Nanobody replacements against an archaeal arsenate reductase

Target, arsenate reductase (ArsC) from Archaea, possibly a single domain of it: MKLYHNPRCSKSRQTLDLVNNESPEIVLYLKNPLSKQQIKDLITRLKDPISELIRWGDKEAPNKPEHIDSGVIIDILVENPKLMQRPILDNGKVAIICRPPEKSLDLF
Starting binder, a 115-residue nanobody: QVQLVESGGALVQPGGSLRLSCAASGFTVSSYVLRWYRQAPGKEREWVAGMLGNEDYASYEDSVKGRFTISRDDARNTVYLQMNSLKPEDTAVYYCNVINEGSYWGQGTQVTVSS

Folding the sequences together gives this model.
């Protein structure tokens, strides 16, 4: 089980508190950015709409296209890992964006 | 409107093979993330395989690697799951799923592997 985590994000910290008894592998994706292959794998398991993987409200984000496919998501995240939505909990079968943090409980 | 219709589920003996089909309408399969899920009785629906629509990339749950293959036929706008070396634990309702801005599901097709 992996938690994609940003320690500076309150929702990411709240999610870590909810799931710490499961001893997830903490992925500090801003320090060790996901490879293109890791992004592709994440997209194949993501339960949420894939457009939600991008932090469109960030000032560095591009304008949100009308049609978003996996190629758009991959290109954005390879270029700027900061734009990845967090936290994400991934148990190897399903990945979910934990917003609100309580969504993490759906994976137990 | 988006519509997904699974077919090909059957009763098979252990070690047998099946090919599931998911016919899509209202969108082009090559533009979406394509997935198969399954749900055994009394269990949560679980991811089995995924394919990036316009990519030469597929990913599989560990227990089906080497046995199952996800594919697509763009001319027929159809997603497939080839299942080989079937085991009793593969018994489930299999669901096709596509996702982009929204998540769309078929009604499912029953696969039963008799012990």
């Amino acid at each position: 089980m992996k938690l994609y985590h940003n320690p500076r994000c309150s929702k990411s910290r709240q999610t870590l508190d909810l799931v710490n008894n499961e001893s997830p592998e903490i992925v500090l994706y801003l320090k060790n950015p996901l490879s293109k292959q890791q992004i592709k794998d994440l997209i194949t398991r993501l339960k949420d709409p894939i457009s939600e993987l991008i932090r469109w409200g960030d000032k560095e984000a591009p304008n949100k296209p009308e049609h978003i496919d996996s190629g758009v998501i991959i290109d954005i995240l390879v270029e700027n890992p900061k734009l990845m939505q967090r936290p994400i909990l991934d148990n190897g079968k399903v990945a979910i964006i934990c917003r609100p943090p309580e969504k993490s409980l759906d994976l137990f | 409107q988006v519509q997904l219709v699974e077919s090909g589920g059957a009763l098979v003996q252990p070690g047998g093979s099946l090919r599931l089909s998911c016919a899509a309408s209202g969108f082009t399969v090559s533009s979406y993330v394509l997935r198969w899920y399954r749900q055994a009785p009394g269990k949560e629906r679980e991811w089995v395989a995924g394919m990036l629509g316009n990519e030469d990339y597929a990913s599989y749950e560990d227990s089906v690697k080497g046995r199952f293959t996800i594919s697509r036929d763009d001319a027929r706008n159809t997603v497939y799951l080839q299942m080989n070396s079937l085991k009793p634990e593969d018994t489930a309702v299999y669901y096709c799923n596509v996702i982009n801005e929204g998540s769309y599901w078929g009604q499912g097709t029953q696969v039963t592997v008799s012990s």

Arsenate reductases convert arsenate to arsenite. Structures and binding verdicts alike were computed here, each verdict being a prediction drawn from how well the modelled interface scored; nothing was measured. Residues were numbered sequentially along each chain, so the nanobody numbers do not follow an antibody scheme.

The site on the target combined helical residues, from Gln37 to Arg45, Ile50 to Ser51 and Ser70 to Ile74, with loop residues Leu46 to Pro49, Ile68 to Asp69 and Gly92 to Lys93. It offered greasy patches at Ile43 and Ile50, positive charge at Lys40, Lys47 and Lys93, and exposed backbone around Thr44.

In the starting model, binder CDR1 supplied Val33, against target Ile50, and Arg35, whose side chain hydrogen-bonded to the backbone of target Ile43, Thr44 and Leu46. From CDR2, Leu52 lay against Lys40, Ile43, Thr44 and Ser70, Glu55 formed a salt bridge with Lys40, and Tyr57 covered Gln37, Lys40 and Asp41. From CDR3, Ile99 touched Pro49, Asn100 bonded to the backbone of Ile50 and Ile68, and Glu101 bonded to Ser51. Framework residue Glu46 paired with Lys93. This design was the first incumbent.

1. The first variant carried Ser103→Glu, in CDR3. For binding to the target, the replacement was predicted to be beneficial, by a plain margin, and it was carried forward in the new incumbent. Binder Ser103 had made no steady contact with the target, and neither did Glu103. Elsewhere, binder Asn100 gained contact with target Ile50, while Val33, Trp47 and Ile99 each lost one. These contacts did not explain the gain; added negative charge facing a lysine-bearing surface was a possible reason.

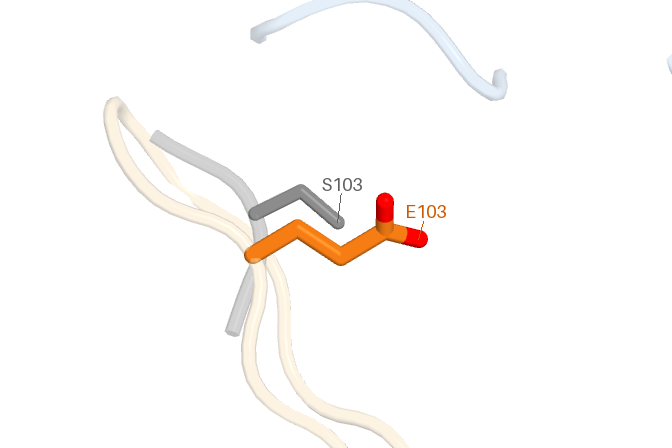
Close-up of Ser103→Glu, with the old side chain in gray and the new one in orange; no target residue, which would be blue, is close enough to be drawn. These views use one predicted model apiece and draw its polar contacts as dashes; only those that persist from model to model count as bonds in the text.

2. The next variant tested Val33→Thr, in CDR1. All told, it was predicted to bind the target far more weakly, and the incumbent stayed. Binder Val33 had only grazed target Ile43, Thr44 and Ile50, yet with Thr33 the model no longer placed the residue confidently against the target. The two side chains are similar in size, so the likely trouble was a polar hydroxyl where a greasy surface had faced the two isoleucines.

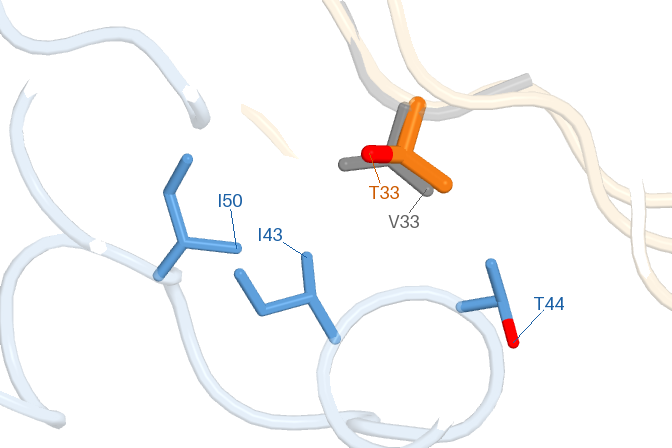
Close-up of Val33→Thr, with target residues Ile43, Thr44 and Ile50.

3. Ile99→Trp came next, in CDR3. Adding it to the binder was predicted to make binding much weaker, so the incumbent was kept. Binder Ile99 had rested on target Lys47. Trp99 instead lay against Asp48 and Pro49 and hydrogen-bonded to the backbone of Asp48. Meanwhile binder Asn100 lost its contact with Ile50 and its bond to the backbone of Ile68, and Glu101 lost its bond to Ser51. The large indole probably disturbed these neighbours, at a cost its own new contacts did not repay.

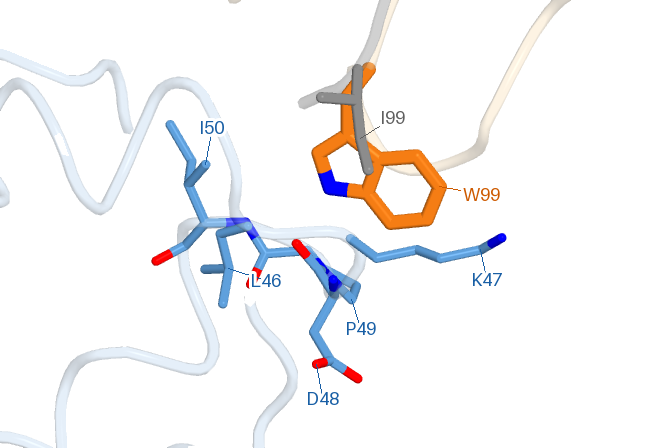
Close-up of Ile99→Trp, with target residues Leu46, Lys47, Asp48, Pro49 and Ile50.

4. Let's talk about Ser31→Ala, in CDR1. It was not predicted to change binding to the target appreciably, and the incumbent stood. Binder Ser31 had lightly brushed target His67, and Ala31 lightly brushed Asp69. Neither residue held a firm contact, so losing the hydroxyl probably gave up little.

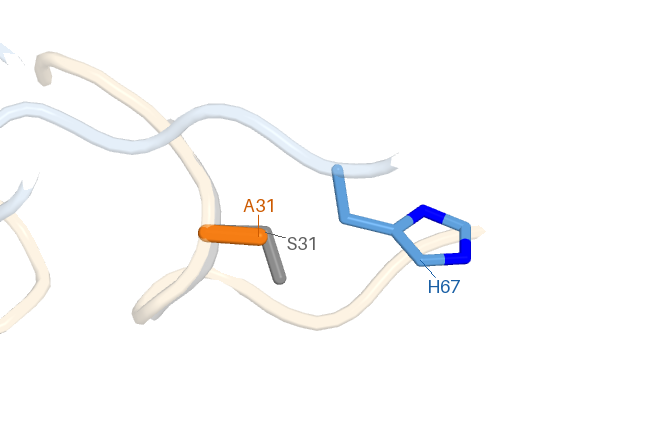
Close-up of Ser31→Ala, with target residue His67.

5. Asn54→Asp followed, in CDR2. Introducing it into the binder was predicted to keep its affinity for the target about the same, and it was not carried forward. Binder Asn54 had hydrogen-bonded to target Ser70. Asp54 kept that bond, added others to the backbone of Ser70 and Gly71, and touched Asp69. It also brought a negative charge close to that aspartate, and the repulsion may have offset the new bonds.

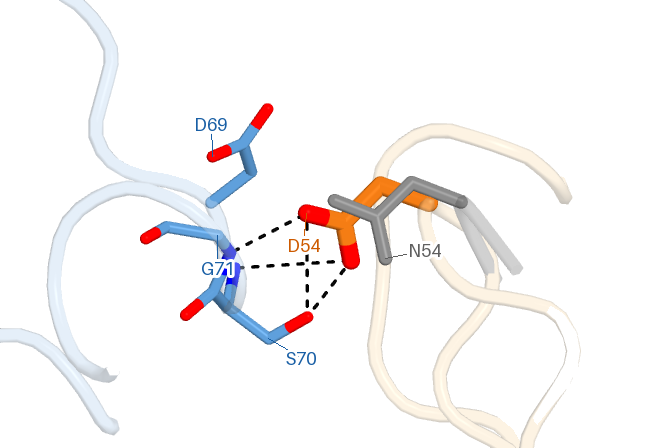
Close-up of Asn54→Asp, with target residues Asp69, Ser70 and Gly71.

6. Ser59→Gly was tried next, also in CDR2. For binding to the target, it was predicted to be strongly detrimental, and the incumbent remained. Binder Ser59 had hydrogen-bonded to target Thr44; Gly59, with no side chain, made no steady contact. Binder Val33, Tyr57 and Ile99 picked up contacts with Ile50, Thr44 and Pro49 respectively, but these did not compensate. The lost hydroxyl was the likeliest cause, though glycine's extra flexibility could also have contributed.

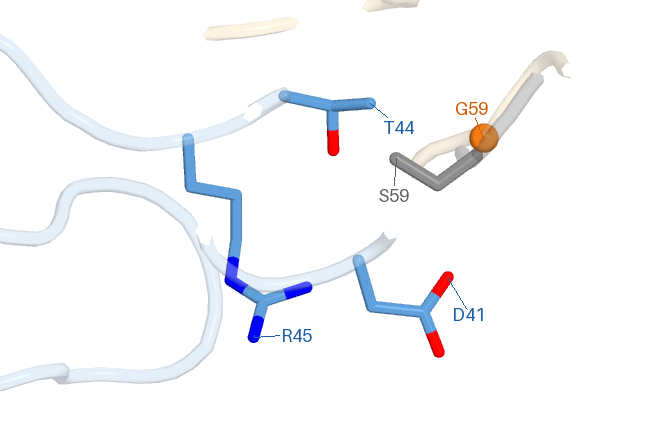
Close-up of Ser59→Gly, with target residues Asp41, Thr44 and Arg45.

7. The replacement Glu101→Leu came next, in CDR3. All told, this variant was predicted to bind the target far more weakly, leaving the incumbent in place. Binder Glu101 had hydrogen-bonded to target Ser51. Leu101 could not do so and lay against Ile68 instead. Binder Val33 and Trp47 gained contacts with Ile50 and the backbone of Thr44, without rescuing the prediction. Greasy contact was apparently a poor substitute for a polar bond here.

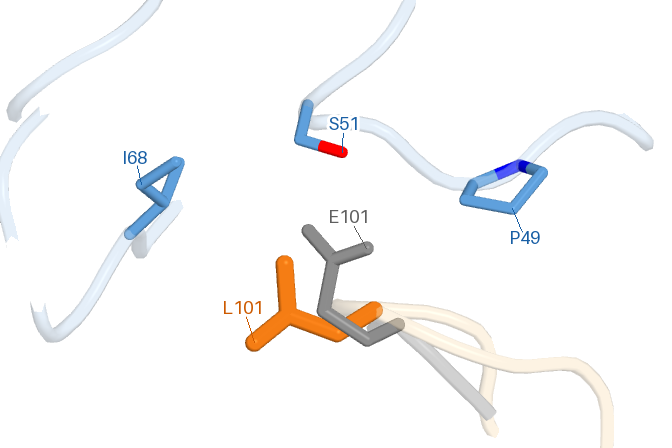
Close-up of Glu101→Leu, with target residues Pro49, Ser51 and Ile68.

8. Arg35→Thr returned to CDR1. Adding it to the binder was predicted to make binding much weaker, and the incumbent was retained. The side chain of binder Arg35 had hydrogen-bonded to the backbone of target Ile43, Thr44 and Leu46. Thr35 managed only a faint touch on Thr44. Three contacts gained by binder Val33, Trp47 and Ile99 did not make up the difference. Threonine was probably too short to replace arginine's long, polar reach.

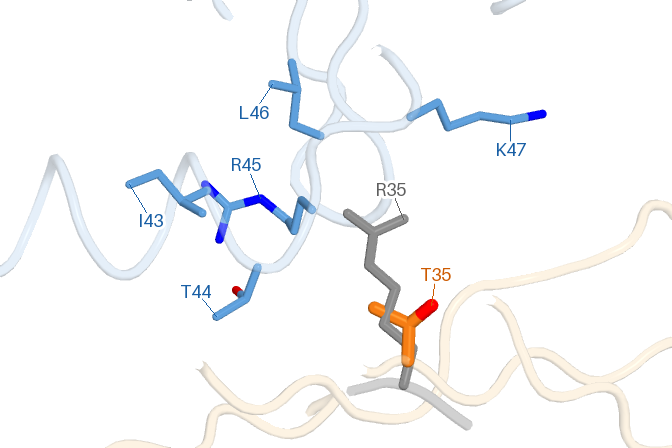
Close-up of Arg35→Thr, with target residues Ile43, Thr44, Arg45, Leu46 and Lys47.

9. Let's talk about Tyr57→Glu, in CDR2. It was predicted to hurt binding to the target badly, and the incumbent was unchanged. Binder Tyr57 had spread over target Gln37, Lys40 and Asp41, with a hydrogen bond to Asp41. For Glu57 the model found no placement it could trust. Glutamate lacks the aromatic ring and carries the same charge as Asp41, and one or both of these probably outweighed any attraction to Lys40.

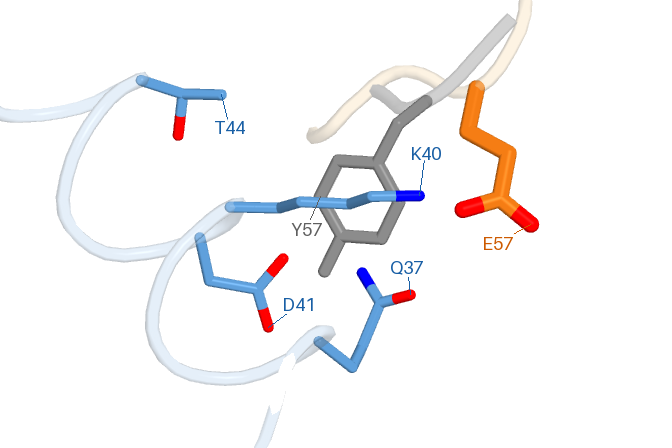
Close-up of Tyr57→Glu, with target residues Gln37, Lys40, Asp41 and Thr44.

10. Glu55→Asp was next, in CDR2. Introducing it into the binder was predicted to raise its affinity for the target by a plain margin, and the new incumbent carried it alongside Glu103. Binder Glu55 had touched target Lys40 and formed a salt bridge with it, and Asp55 did both as well. The one recorded gain was binder Tyr57 reaching Thr44. The contacts explained little of the improvement; the shorter acid may simply have suited the space better while keeping its charge.

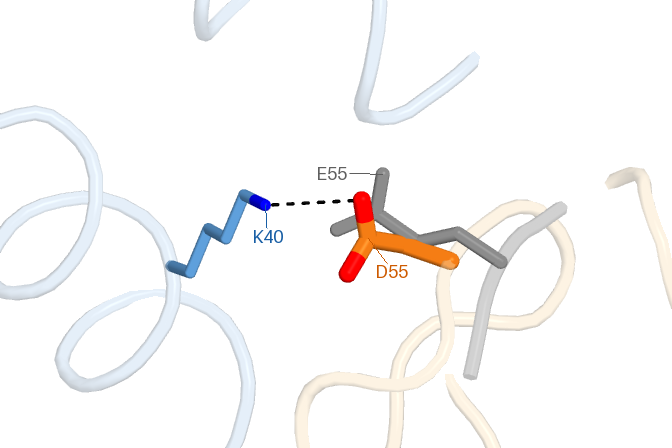
Close-up of Glu55→Asp, with target residue Lys40.

11. Asn100→Phe followed, in CDR3. For binding to the target, it was predicted to be strongly detrimental, so the incumbent held. The side chain of binder Asn100 had rested on target Ile50 and hydrogen-bonded to the backbone of Ile68. Phe100 only skimmed Pro49. Binder Glu101 lost its bond to Ser51, Asp55 its packing against Lys40, and Ser59 exchanged its bond to Thr44 for simple contact. A bulky, nonpolar ring probably could not fill the role of a compact amide.

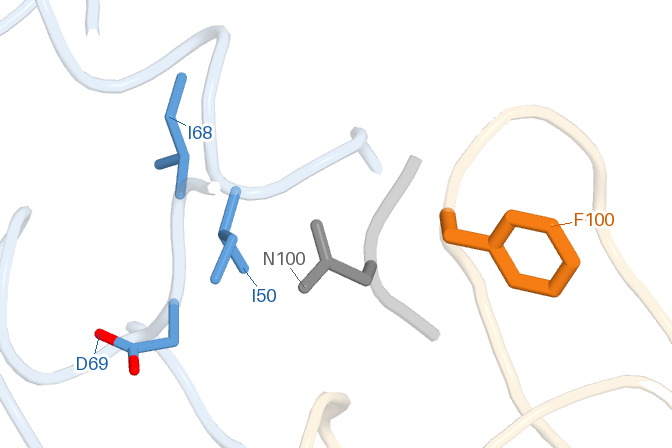
Close-up of Asn100→Phe, with target residues Ile50, Ile68 and Asp69.

12. The next variant carried Ser59→His, in CDR2. All told, it was predicted to bind the target far more weakly, and the incumbent stayed. Binder Ser59 had hydrogen-bonded to target Thr44, whereas His59 bonded to Arg45. Binder Arg35 lost its bond to the backbone of Ile43, and Asn54 its bond to Asp69. With glycine also having failed here, the position seemed to want a side chain both polar and small.

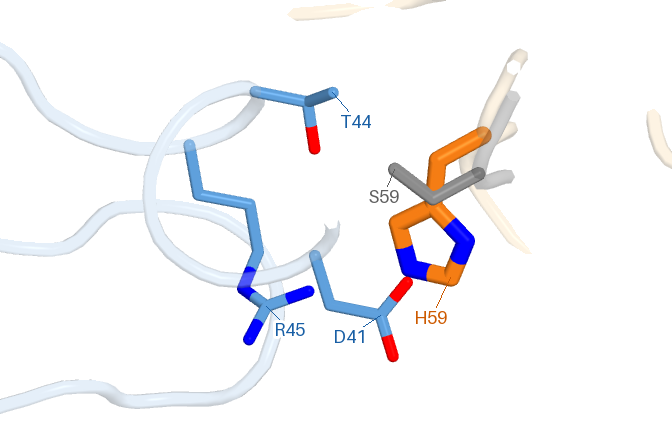
Close-up of Ser59→His, with target residues Asp41, Thr44 and Arg45.

13. Val33→Lys revisited CDR1. Adding it to the binder was predicted to make binding much weaker, and the incumbent was kept. Binder Val33 now lay against target Ile43, but the model could not settle Lys33 convincingly at the interface. A charged side chain was probably a poor match for that greasy neighbour, in line with the earlier failure of polar threonine.

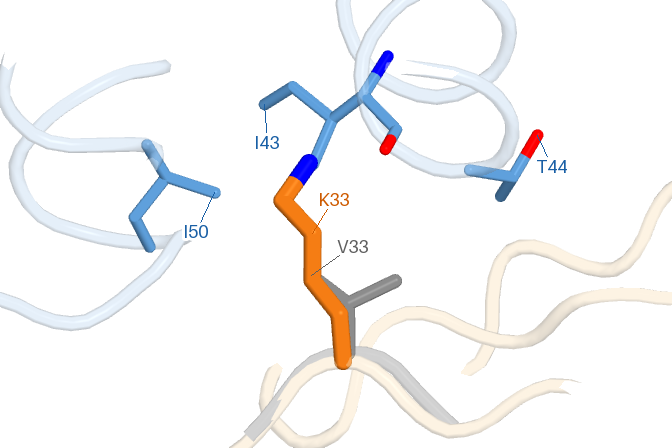
Close-up of Val33→Lys, the variant laid onto the earlier design's pose, with target residues Ile43, Thr44 and Ile50.

14. Let's talk about Leu52→Tyr, in CDR2. It was predicted to hurt binding to the target severely, and the incumbent was left as it was. Binder Leu52 had nestled against target Lys40, Ile43 and Ser70. With Tyr52 no reliable arrangement emerged from the model. The larger, partly polar ring probably did not fit where leucine had been snug.

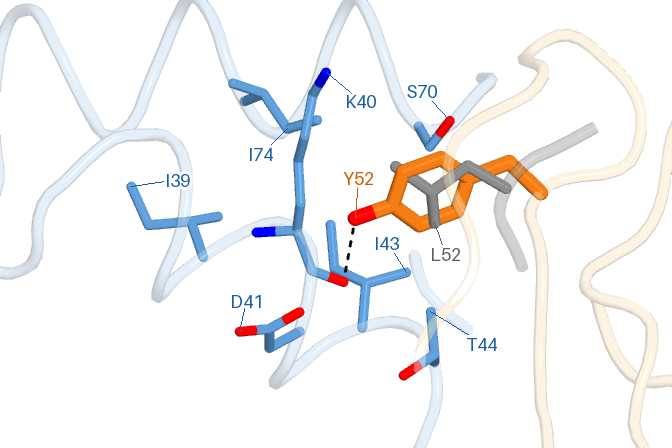
Close-up of Leu52→Tyr, with target residues Ile39, Lys40, Asp41, Ile43, Thr44, Ser70 and Ile74.

15. Gly50→Ser was the next replacement, in CDR2. Introducing it into the binder was predicted to lower its affinity for the target greatly, and the incumbent remained. Binder Gly50 had made only marginal contact with target Thr44. Ser50 touched Thr44 fully and hydrogen-bonded to its backbone, yet framework Glu46 lost its salt bridge with Lys93. Even a small added side chain may have crowded this spot and shifted the binder.

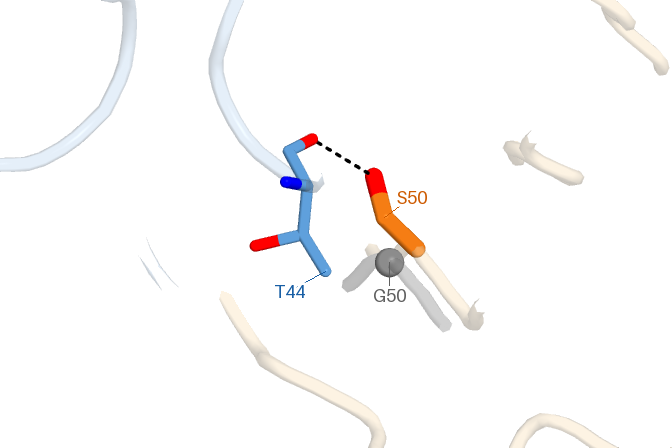
Close-up of Gly50→Ser, with target residue Thr44.

16. Ser31→Ala was tried again in CDR1, now beside Glu103 and Asp55. For binding to the target, it was predicted to be neutral, and it was not carried forward. Both binder Ser31 and Ala31 made only a slight contact with target Asp69. As before, the hydroxyl appeared to do little work.

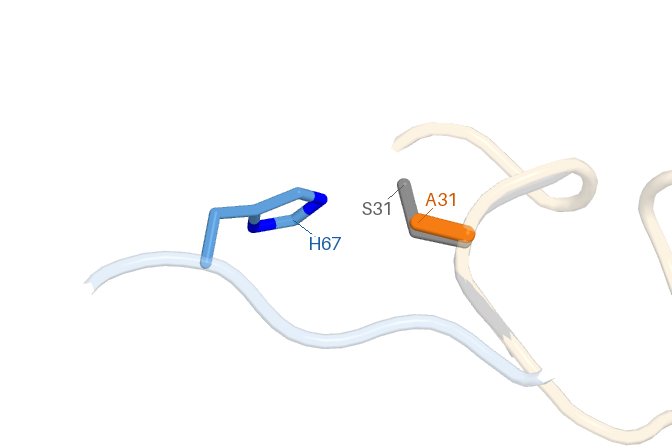
Close-up of Ser31→Ala, with target residue His67.

17. Ile99→Leu returned to CDR3. All told, this variant was predicted to bind the target more strongly, by a plain margin, and it became the incumbent. Binder Ile99 had lightly touched target Leu46, Lys47 and Asp48. Leu99 rested firmly on all three and also on Ile50. Binder Arg35 lost its bond to the backbone of Ile43, evidently a tolerable price. Leucine's differently branched side chain, no larger than isoleucine's, probably matched this surface better.

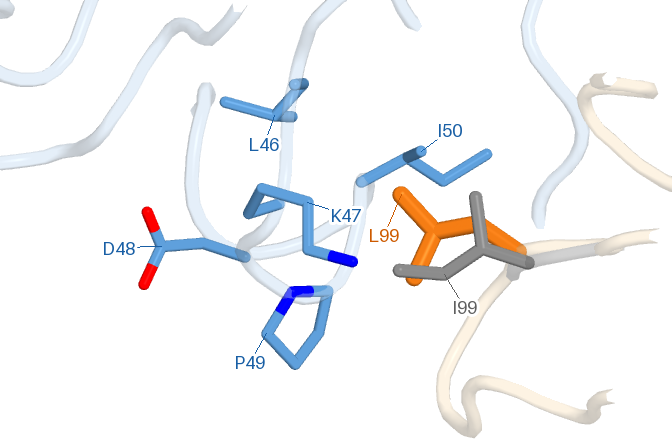
Close-up of Ile99→Leu, with target residues Leu46, Lys47, Asp48, Pro49 and Ile50.

The last incumbent was the best design overall, predicted to bind far better than the start. It differed by three replacements: Ser103→Glu, Glu55→Asp and Ile99→Leu. In its confidently modelled interface, binder Glu103 formed a salt bridge with target Lys47, a contact absent when that replacement was first made.

Final binder: QVQLVESGGALVQPGGSLRLSCAASGFTVSSYVLRWYRQAPGKEREWVAGMLGNDDYASYEDSVKGRFTISRDDARNTVYLQMNSLKPEDTAVYYCNVLNEGEYWGQGTQVTVSS

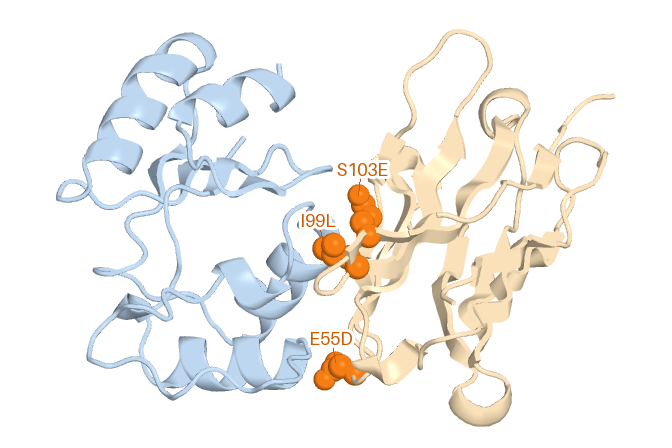
The whole final complex, with the target in pale blue, the binder in pale orange, and the side chains that differ from the start as orange spheres.

What the predictions favored was a binder that matched this mixed surface patch by patch. Near target Ile43 and Thr44, position 33 favored greasy valine over threonine or lysine, and position 52 favored leucine over tyrosine. At position 99, beside Leu46 to Ile50, leucine did better than isoleucine, while tryptophan did much worse: a medium-sized greasy side chain was preferred to a bulky one.

Polar positions were just as exacting. Arg35 reached the target's backbone around Thr44, Asn100 bonded to the backbone of Ile68, and Glu101 bonded to Ser51; the single substitute tried at each was predicted to be far worse. Ser59 did better than either glycine or histidine, which suggested a small side chain able to hydrogen-bond to Thr44. Tyr57 paired an aromatic surface with a bond to Asp41, and glutamate could not replace it.

Negative charge was favored where it could meet the target's lysines: aspartate at 55 against Lys40, and glutamate at 103, eventually paired with Lys47. The reason for the gain at 103 stayed uncertain, since no such contact appeared at first. Near target Asp69, an added acid at position 54 brought no net benefit.

The predictions advised against filling position 50, where glycine did better than serine despite serine's extra contacts, and against trading a polar bond for greasy bulk at 100 or 101. Position 31 tolerated alanine and offered little to gain from that change. Framework residues Glu46, Trp47 and Glu61 also touched the target, but they were never varied, so their importance remained untested.